# Swapping side chains on a minibinder for UPF0102 protein AUK05_03195

The target was UPF0102 protein AUK05_03195 from Candidatus Shapirobacteria.

Target sequence: MRIKEENFNKGRYGEKMALEYLLKKGYELIDQNYSIKIPFKGEIDLIMRDKDRLVFVEVKYKYNDRLGVPEEMIDKRKISKIKRVAEIYIVLNKPTEEKFRIDAVCILGDQIKHYQNLY

Starting binder: MLFQDFSKEQRKAILKILFNAVLYYKNEYGIELTDDLYDKVQDAAYEIVDKGLDDEEAKKKIDKIVNQ

In silico complex, binder last:
């Protein structure tokens, strides 16, 4: 039981680090682990507010220390899928923010890199 | 054209088209739309709403995608 929870907690550790990082940058938390099942299954790791923008955040934890260009850590297909879920969120929740963007927070060991406007 | 460039009513219309196509396809074929087909339906939904296509034209565009 605890060993399985500790392995699961590595993923949540990355999300916790990303959340704390964004909070320190002055973002506000709106939701965590937002998910839908209809019309398709999809999920968003963090939904944040940056001033007047709604920010949908993908968190990536990566062991690879061969640093390529930032786009190599960010799968365009995954970003497209996040966009699908984000559009549904916007229509269903009717947020007051008029603009949104998709960001990624990539954790490479202990280092955090924040990539903005990925769509 | 970005989703956020549409009005709130246009956004609802886009999602209505998408939801109907996804549910229709699943009911008719018993499987989920592929990523490719979803993208095509999404592009069509954007075009339908952006250009104000009537119901007949909209149905034709969607049918070409979902009735393989």
């Amino acid at each position: 039981m605890r060993i399985k929870e500790e392995n699961f907690n590595k993923g949540r550790y990355g999300e916790k680090m990303a959340l704390e990082y964004l909070l320190k940058k002055g973002y506000e938390l709106i939701d965590q682990n937002y998910s839908i099942k209809i019309p398709f299954k999809g999920e968003i790791d963090l939904i944040m507010r940056d001033k007047d923008r709604l920010v949908f955040v993908e968190v990536k934890y990566k062991y690879n220390d061969r640093l390529g260009v930032p786009e190599e850590m960010i799968d365009k297909r995954k970003i497209s899928k996040i966009k699908r879920v984000a559009e549904i969120y916007i229509v269903l929740n009717k947020p007051t923010e008029e603009k949104f963007r998709i960001d990624a927070v990539c954790i490479l060991g202990d280092q955090i890199k924040h990539y903005q406007n990925l769509y | 054209m970005l989703f956020q460039d549409f009005s709130k009513e246009q956004r609802k219309a886009i999602l209505k088209i998408l939801f109907n196509a996804v549910l229709y396809y699943k009911n008719e074929y018993g499987i989920e739309l592929t990523d490719d087909l979803y993208d095509k339906v999404q592009d069509a939904a954007y075009e339908i709403v952006d250009k104000g296509l009537d119901d007949e034209e909209a149905k034709k565009k969607i049918d070409k995608i979902v009735n393989q």

All structures and binding outcomes described here were predicted by computation, and none was measured.

## Around the target's P39 and F40

The first design swapped F to Y at position 19, in the binder's first helix, where the ring lay against the target's P39 and I88. It ranked lower than the starting binder and could not be placed reliably on the target. The added hydroxyl may have been poorly accommodated between two nonpolar side chains.

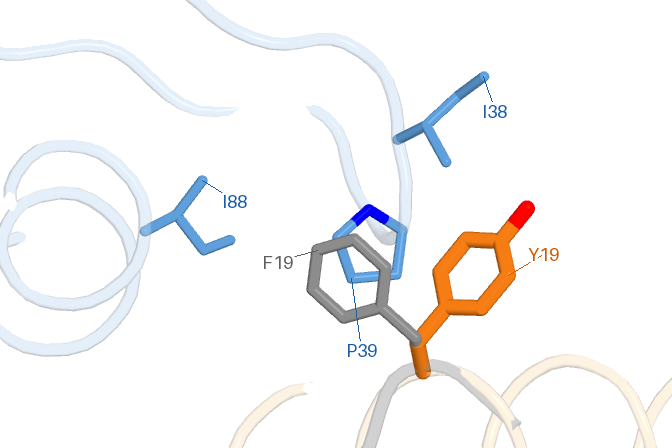
F to Y at position 19 beside the target's I38, P39 and I88, with the old side chain gray, the new one orange and target residues blue. In every panel, a dashed line is a polar contact in that particular model; the text counts only contacts that most of the models share.

Next came Y to L at position 38, in the second helix, where the tyrosine rested on the target's F40 and R84. Predicted binding was stronger, and this became the best design so far. Leucine kept both partners, while the binder's L18 reached F40 and its Q42 settled against R84. Binder contacts from F3 to the target's V91 and from D35 to its K81 dropped away. A smaller, purely nonpolar side chain probably let the two helices sit closer around F40.

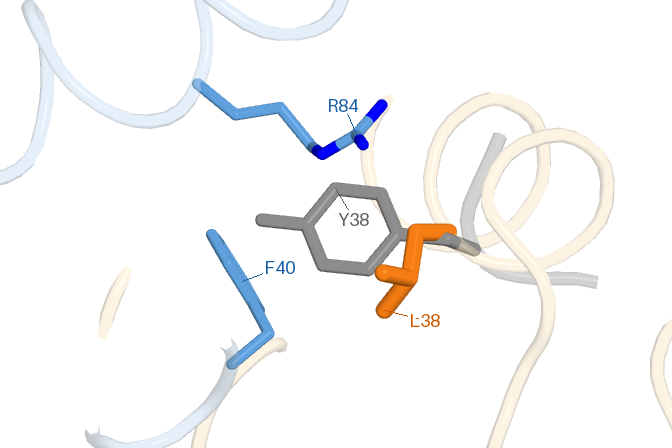
Y to L at position 38, with the target's F40 and R84.

## Along the target's helix at R84 and E87

On the L38 background, Q to Y at position 42 was paired with A to F at position 58. The glutamine had leaned on the target's R84 and hydrogen-bonded to E87, while the alanine, in the third helix, had no lasting partner on the target. The pair scored below the best design so far. Y42 kept the hydrogen bond and added the target's K83, and F58 stayed clear. However, the binder's F3 slid off the target's I90, and its Q4 lost hold of F100. Either bulky ring could have disturbed that end of the interface.

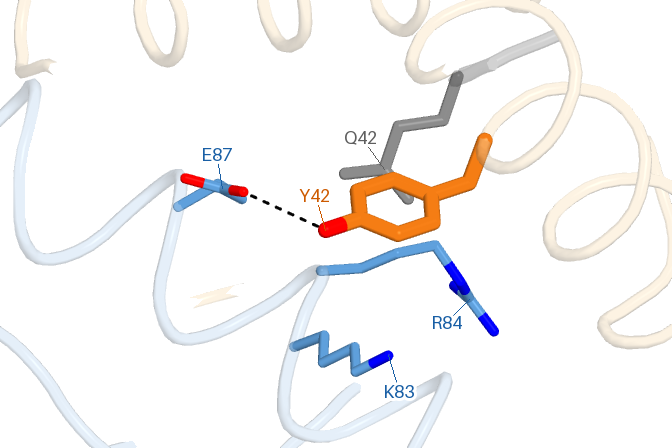
Q to Y at position 42, with the target's K83, R84 and E87.

The following design combined K to I at position 12 with L to W at position 38. K12 had sat near the target's K94, a like charge, and L38 against its F40 and R84. This design underperformed badly in silico and yielded no dependable binding geometry. Tryptophan may have been too large for the space beside F40, though putting isoleucine at a formerly charged site could also have hurt.

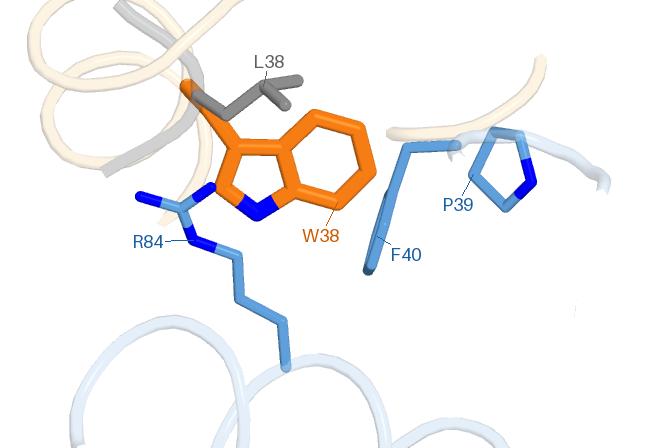
L to W at position 38, with the target's P39, F40 and R84.

Two side chains were then made smaller: F to L at position 3 and L to V at position 38. F3, in the binder's N-terminal loop, had covered the target's E87 and I90, and L38 had met F40 and R84. Predicted binding was far weaker, with no trustworthy placement on the target. Both swaps removed nonpolar surface from the interface, so either might have been responsible.

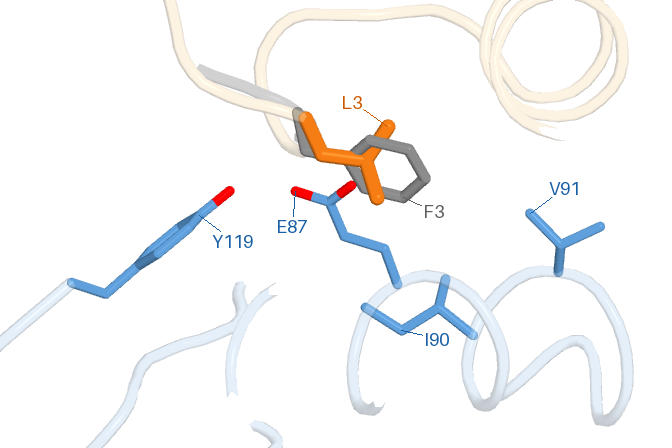
F to L at position 3, laid onto the earlier design's pose, with the target's E87, I90, V91 and Y119.

A single swap, D to V at position 39, replaced a second-helix aspartate that formed a salt bridge with the target's R84. The design ranked much lower, and the prediction settled on no convincing complex. Valine cannot pair with an arginine's charge and is also poorly suited to helices. The loss of the salt bridge was the likeliest cause.

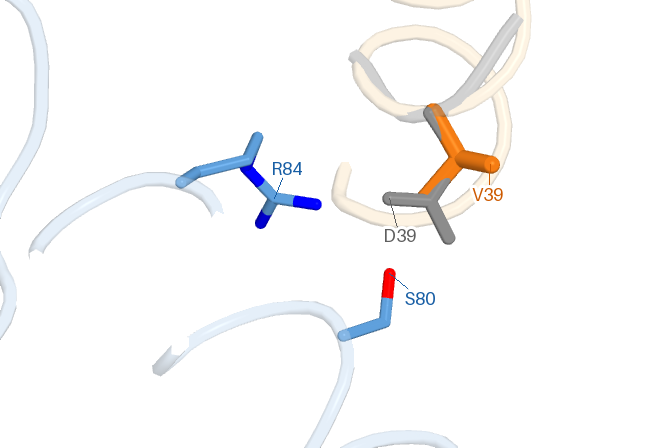
D to V at position 39, laid onto the earlier design's pose, with the target's S80 and R84.

Farther along that helix came Y to E at position 46. The tyrosine had both rested against the target's E87 and hydrogen-bonded to it. This design scored far below the best design so far, and its position on the target was uncertain. Replacing a hydrogen-bond donor with a carboxylate probably turned a favorable pairing with E87 into repulsion, besides removing the ring.

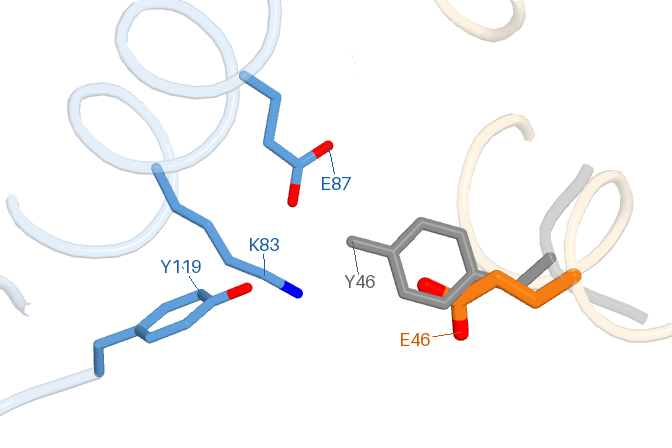
Y to E at position 46, laid onto the earlier design's pose, with the target's K83, E87 and Y119.

Another design joined L to K at position 2 with Q to H at position 42. By then L2 had no consistent contact with the target, while Q42 still met R84 and hydrogen-bonded to E87. It outperformed the best design so far in silico and took its place, carrying K2, L38 and H42 forward.

H42 kept the glutamine's interactions and added the target's K83, whereas K2 only grazed Y119. The binder's D35 regained its salt bridge to the target's K81, and its K12 no longer sat near K94. Histidine may have offered a compact ring that could still donate a hydrogen bond, but neither swap was tested alone.

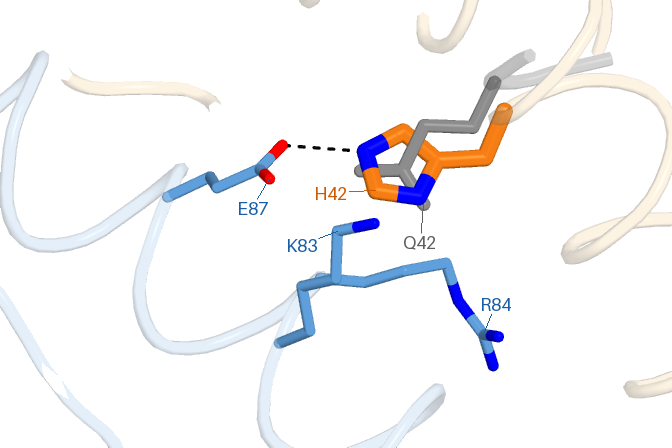
Q to H at position 42, with the target's K83, R84 and E87.

## The rim and the binder's loops

K to E at position 8 was tried together with Y to K at position 29. Both lay in the first helix, and neither had engaged the target consistently. Predicted binding was essentially unchanged, so the swaps were not kept. E8 formed a salt bridge with the target's K94, and K29 found no partner. The binder's K12 also came near K94 again, and that repulsion may have offset the new attraction.

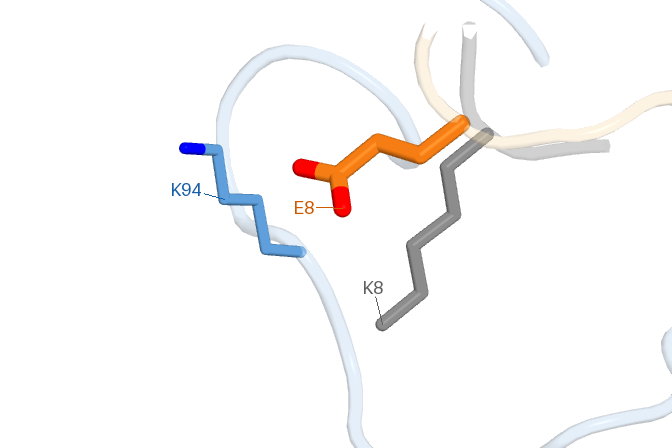
K to E at position 8, with the target's K94.

K to E at position 8 appeared again, now with G to N at position 52, a loop residue that likewise had no regular target partner. The design ranked about level with the best design so far. Once more E8 paired with the target's K94 while the binder's K12 drew near it, and N52 stayed off the target. An extra salt bridge at this edge seemed to offer little net gain.

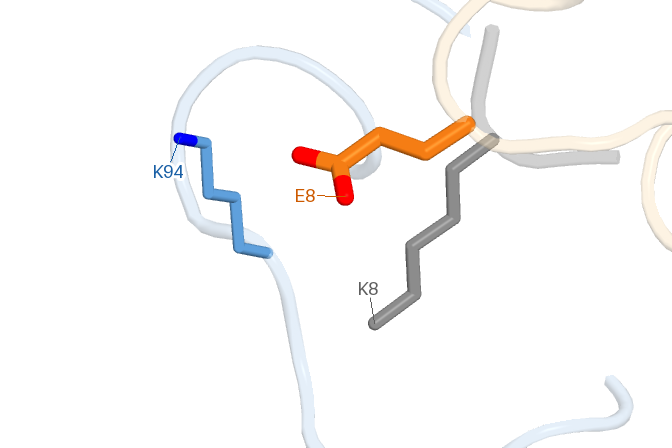
K to E at position 8 in the design that also carried N52, with the target's K94.

The next pair was Q to D at position 4 and I to V at position 48. Q4 had lain against the target's F100 and hydrogen-bonded to its backbone, while I48, in the second helix, was outside the interface. This design scored about the same as the best design so far. D4 preserved both interactions and also touched the target's K99, and V48 remained uninvolved. Either polar residue could apparently maintain the link to F100.

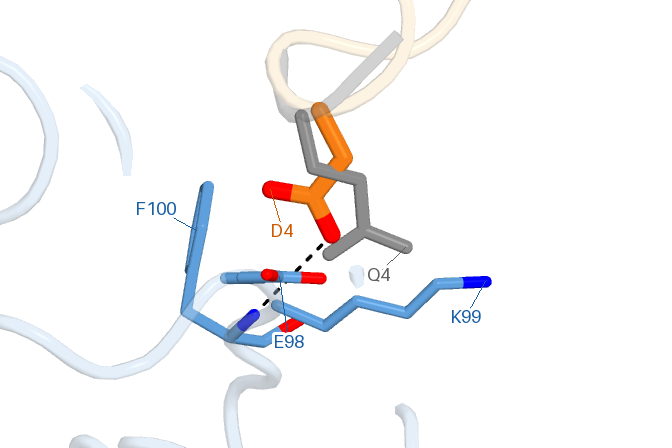
Q to D at position 4, with the target's E98, K99 and F100.

E to V at position 32 altered the loop between the first two helices, where the glutamate had no persistent target contact. The ranking hardly moved, and the swap was dropped. Valine made no contact either, which suggested that this position had little bearing on the interface.

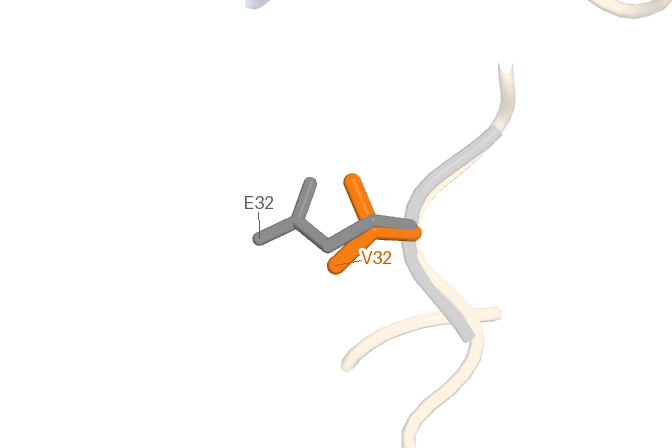
E to V at position 32, with no target residue close enough to be drawn.

In the N-terminal loop, F to M at position 3 replaced the ring lying across the target's E87, I90 and V91. Predicted binding was much weaker. Methionine still reached E87 and I90, but traded V91 for the target's F100, and the binder's Q4 no longer rested against F100. A flexible chain probably could not cover this patch as a broad, rigid ring did. That would also fit the earlier design containing L3.

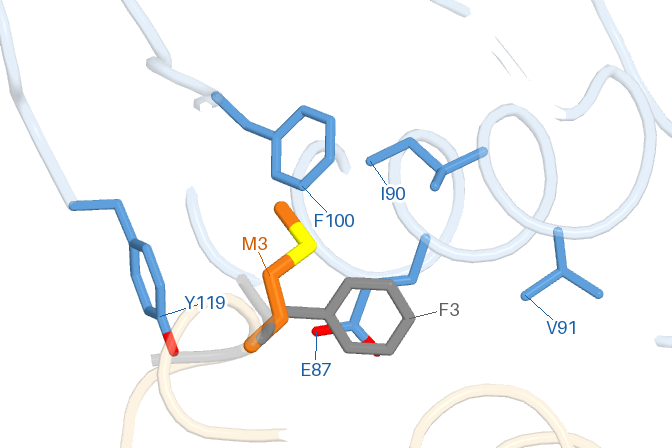
F to M at position 3, with the target's E87, I90, V91, F100 and Y119.

## Across the helical face and its margins

F to Y at position 19 returned, accompanied by H to F at position 42. F19 had contacted the target's P39 and I88, and H42 had touched K83 and R84 while hydrogen-bonding to E87. The design ranked far lower than the best design so far.

Y19 left both partners for the target's I38, and F42 lay against F40 and R84 with no bond to E87. The binder's D39 and D43 gained polar contacts, but its L15 lost the target's E87 and its L18 moved from F40 to P39. Y19 had already fared poorly alone, so the missing hydrogen bond could not be singled out as the cause.

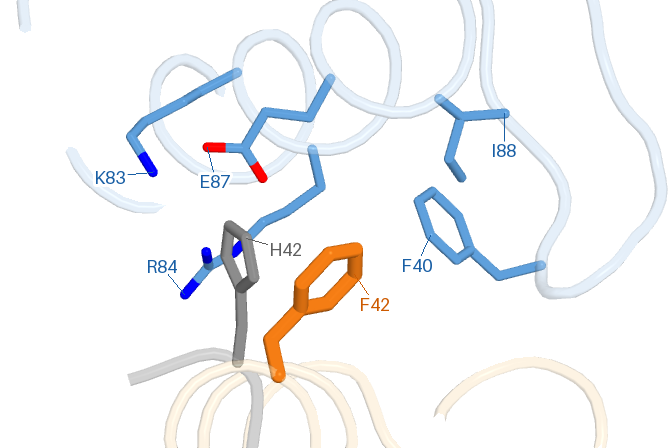
H to F at position 42, with the target's F40, K83, R84, E87 and I88.

N to Q at position 20 was then combined with L to I at position 38. The asparagine had no stable target contact, and the leucine sat against F40 and R84. In silico, the design performed about as well as the best design so far, which stayed in place. Isoleucine kept both partners, and Q20 made no contact. The binder's F19 and L23 gained the target's I38, while its F3 shifted from I90 to F100. An aliphatic side chain of leucine's size seemed sufficient at position 38.

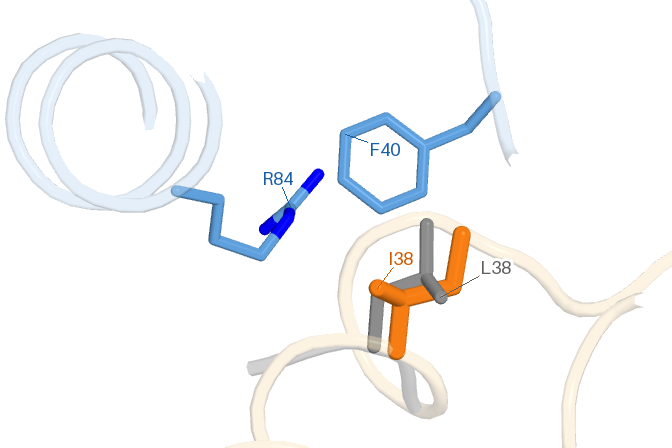
L to I at position 38, with the target's F40 and R84.

G to N at position 52 was also tested alone, in the loop after the second helix, where glycine had stayed clear of the target. Predicted binding showed no real change, and the swap was not retained. Asparagine made no contact either, and since it can adopt some of glycine's turn geometries, it may have left the loop undisturbed.

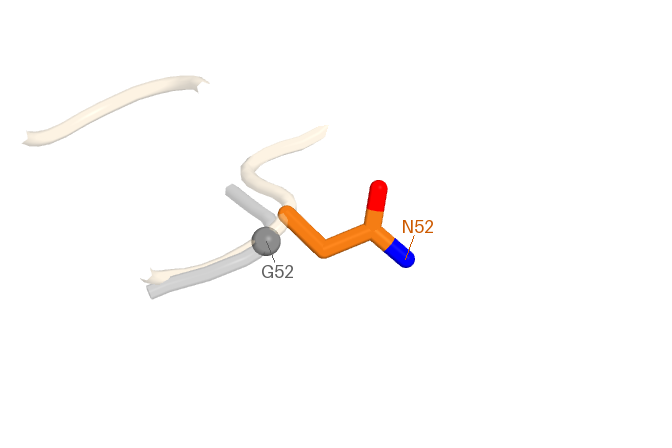
G to N at position 52, with no target residue close enough to be drawn.

A further design paired R to M at position 11 with L to G at position 38. R11, in the first helix, had leaned on the target's F100, and L38 on its F40 and R84. It scored below the best design so far. M11 still touched F100, but G38 lost both partners and the binder shifted on the target. Its F3 left the target's E87 and I90 for F56, its Q4 lost the backbone hydrogen bond, and its K2 reached N117. Glycine plausibly left a gap and loosened the helix, though M11 may have contributed.

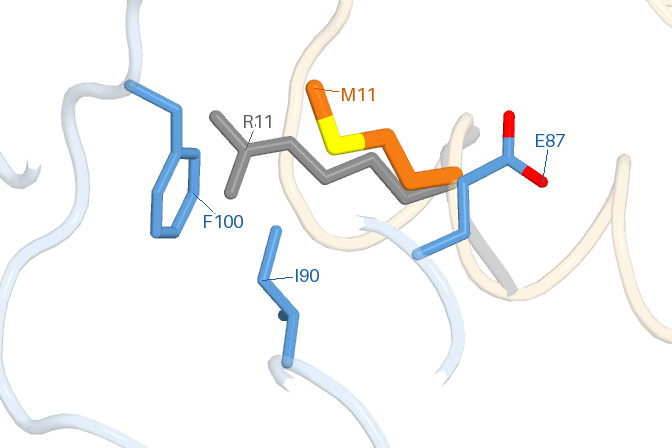
R to M at position 11, with the old binder laid onto the new pose and the target's E87, I90 and F100 drawn.

## The whole interface

The best design overall carried three swaps: L to K at position 2, Y to L at position 38 and Q to H at position 42. It ranked far higher than the starting binder, and its interface was predicted with confidence.

Final binder: MKFQDFSKEQRKAILKILFNAVLYYKNEYGIELTDDLLDKVHDAAYEIVDKGLDDEEAKKKIDKIVNQ

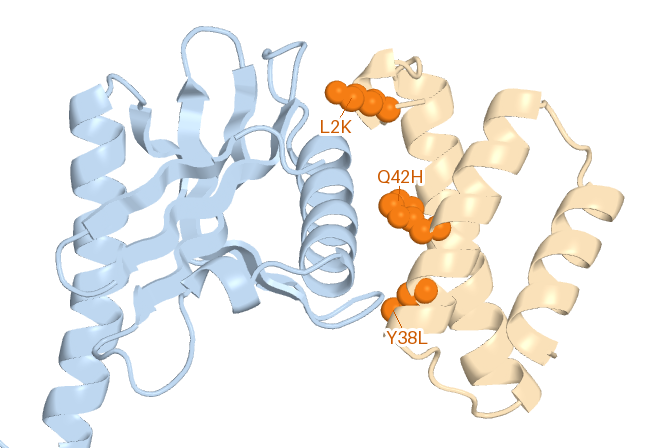
The whole final complex, with the target pale blue, the binder pale orange and the side chains that differ from the start as orange spheres.

The predictions favored nonpolar cover for the target's P39, F40, I88, I90 and V91, supplied by the binder's F3, L15, L18, F19, V22 and L38. Phenylalanine was preferred to methionine at position 3 and to tyrosine at position 19. Position 38 suited leucine or isoleucine. Tyrosine did less well there, as did designs containing tryptophan, valine or glycine, though each of those three came with a second swap.

Beside that patch, the predictions favored acidic binder residues at positions 35, 36 and 39, facing the target's K81, R77 and R84, with D39 the one tested directly. The target's E87 was best served by hydrogen-bond donors, H42 and Y46, and a polar residue at position 4 held the backbone of its F100. Changes at the rim or in loops away from the target offered little. The swaps to avoid were those that removed the acid facing R84, put an acid opposite E87, or gave up the phenylalanines at positions 3 and 19.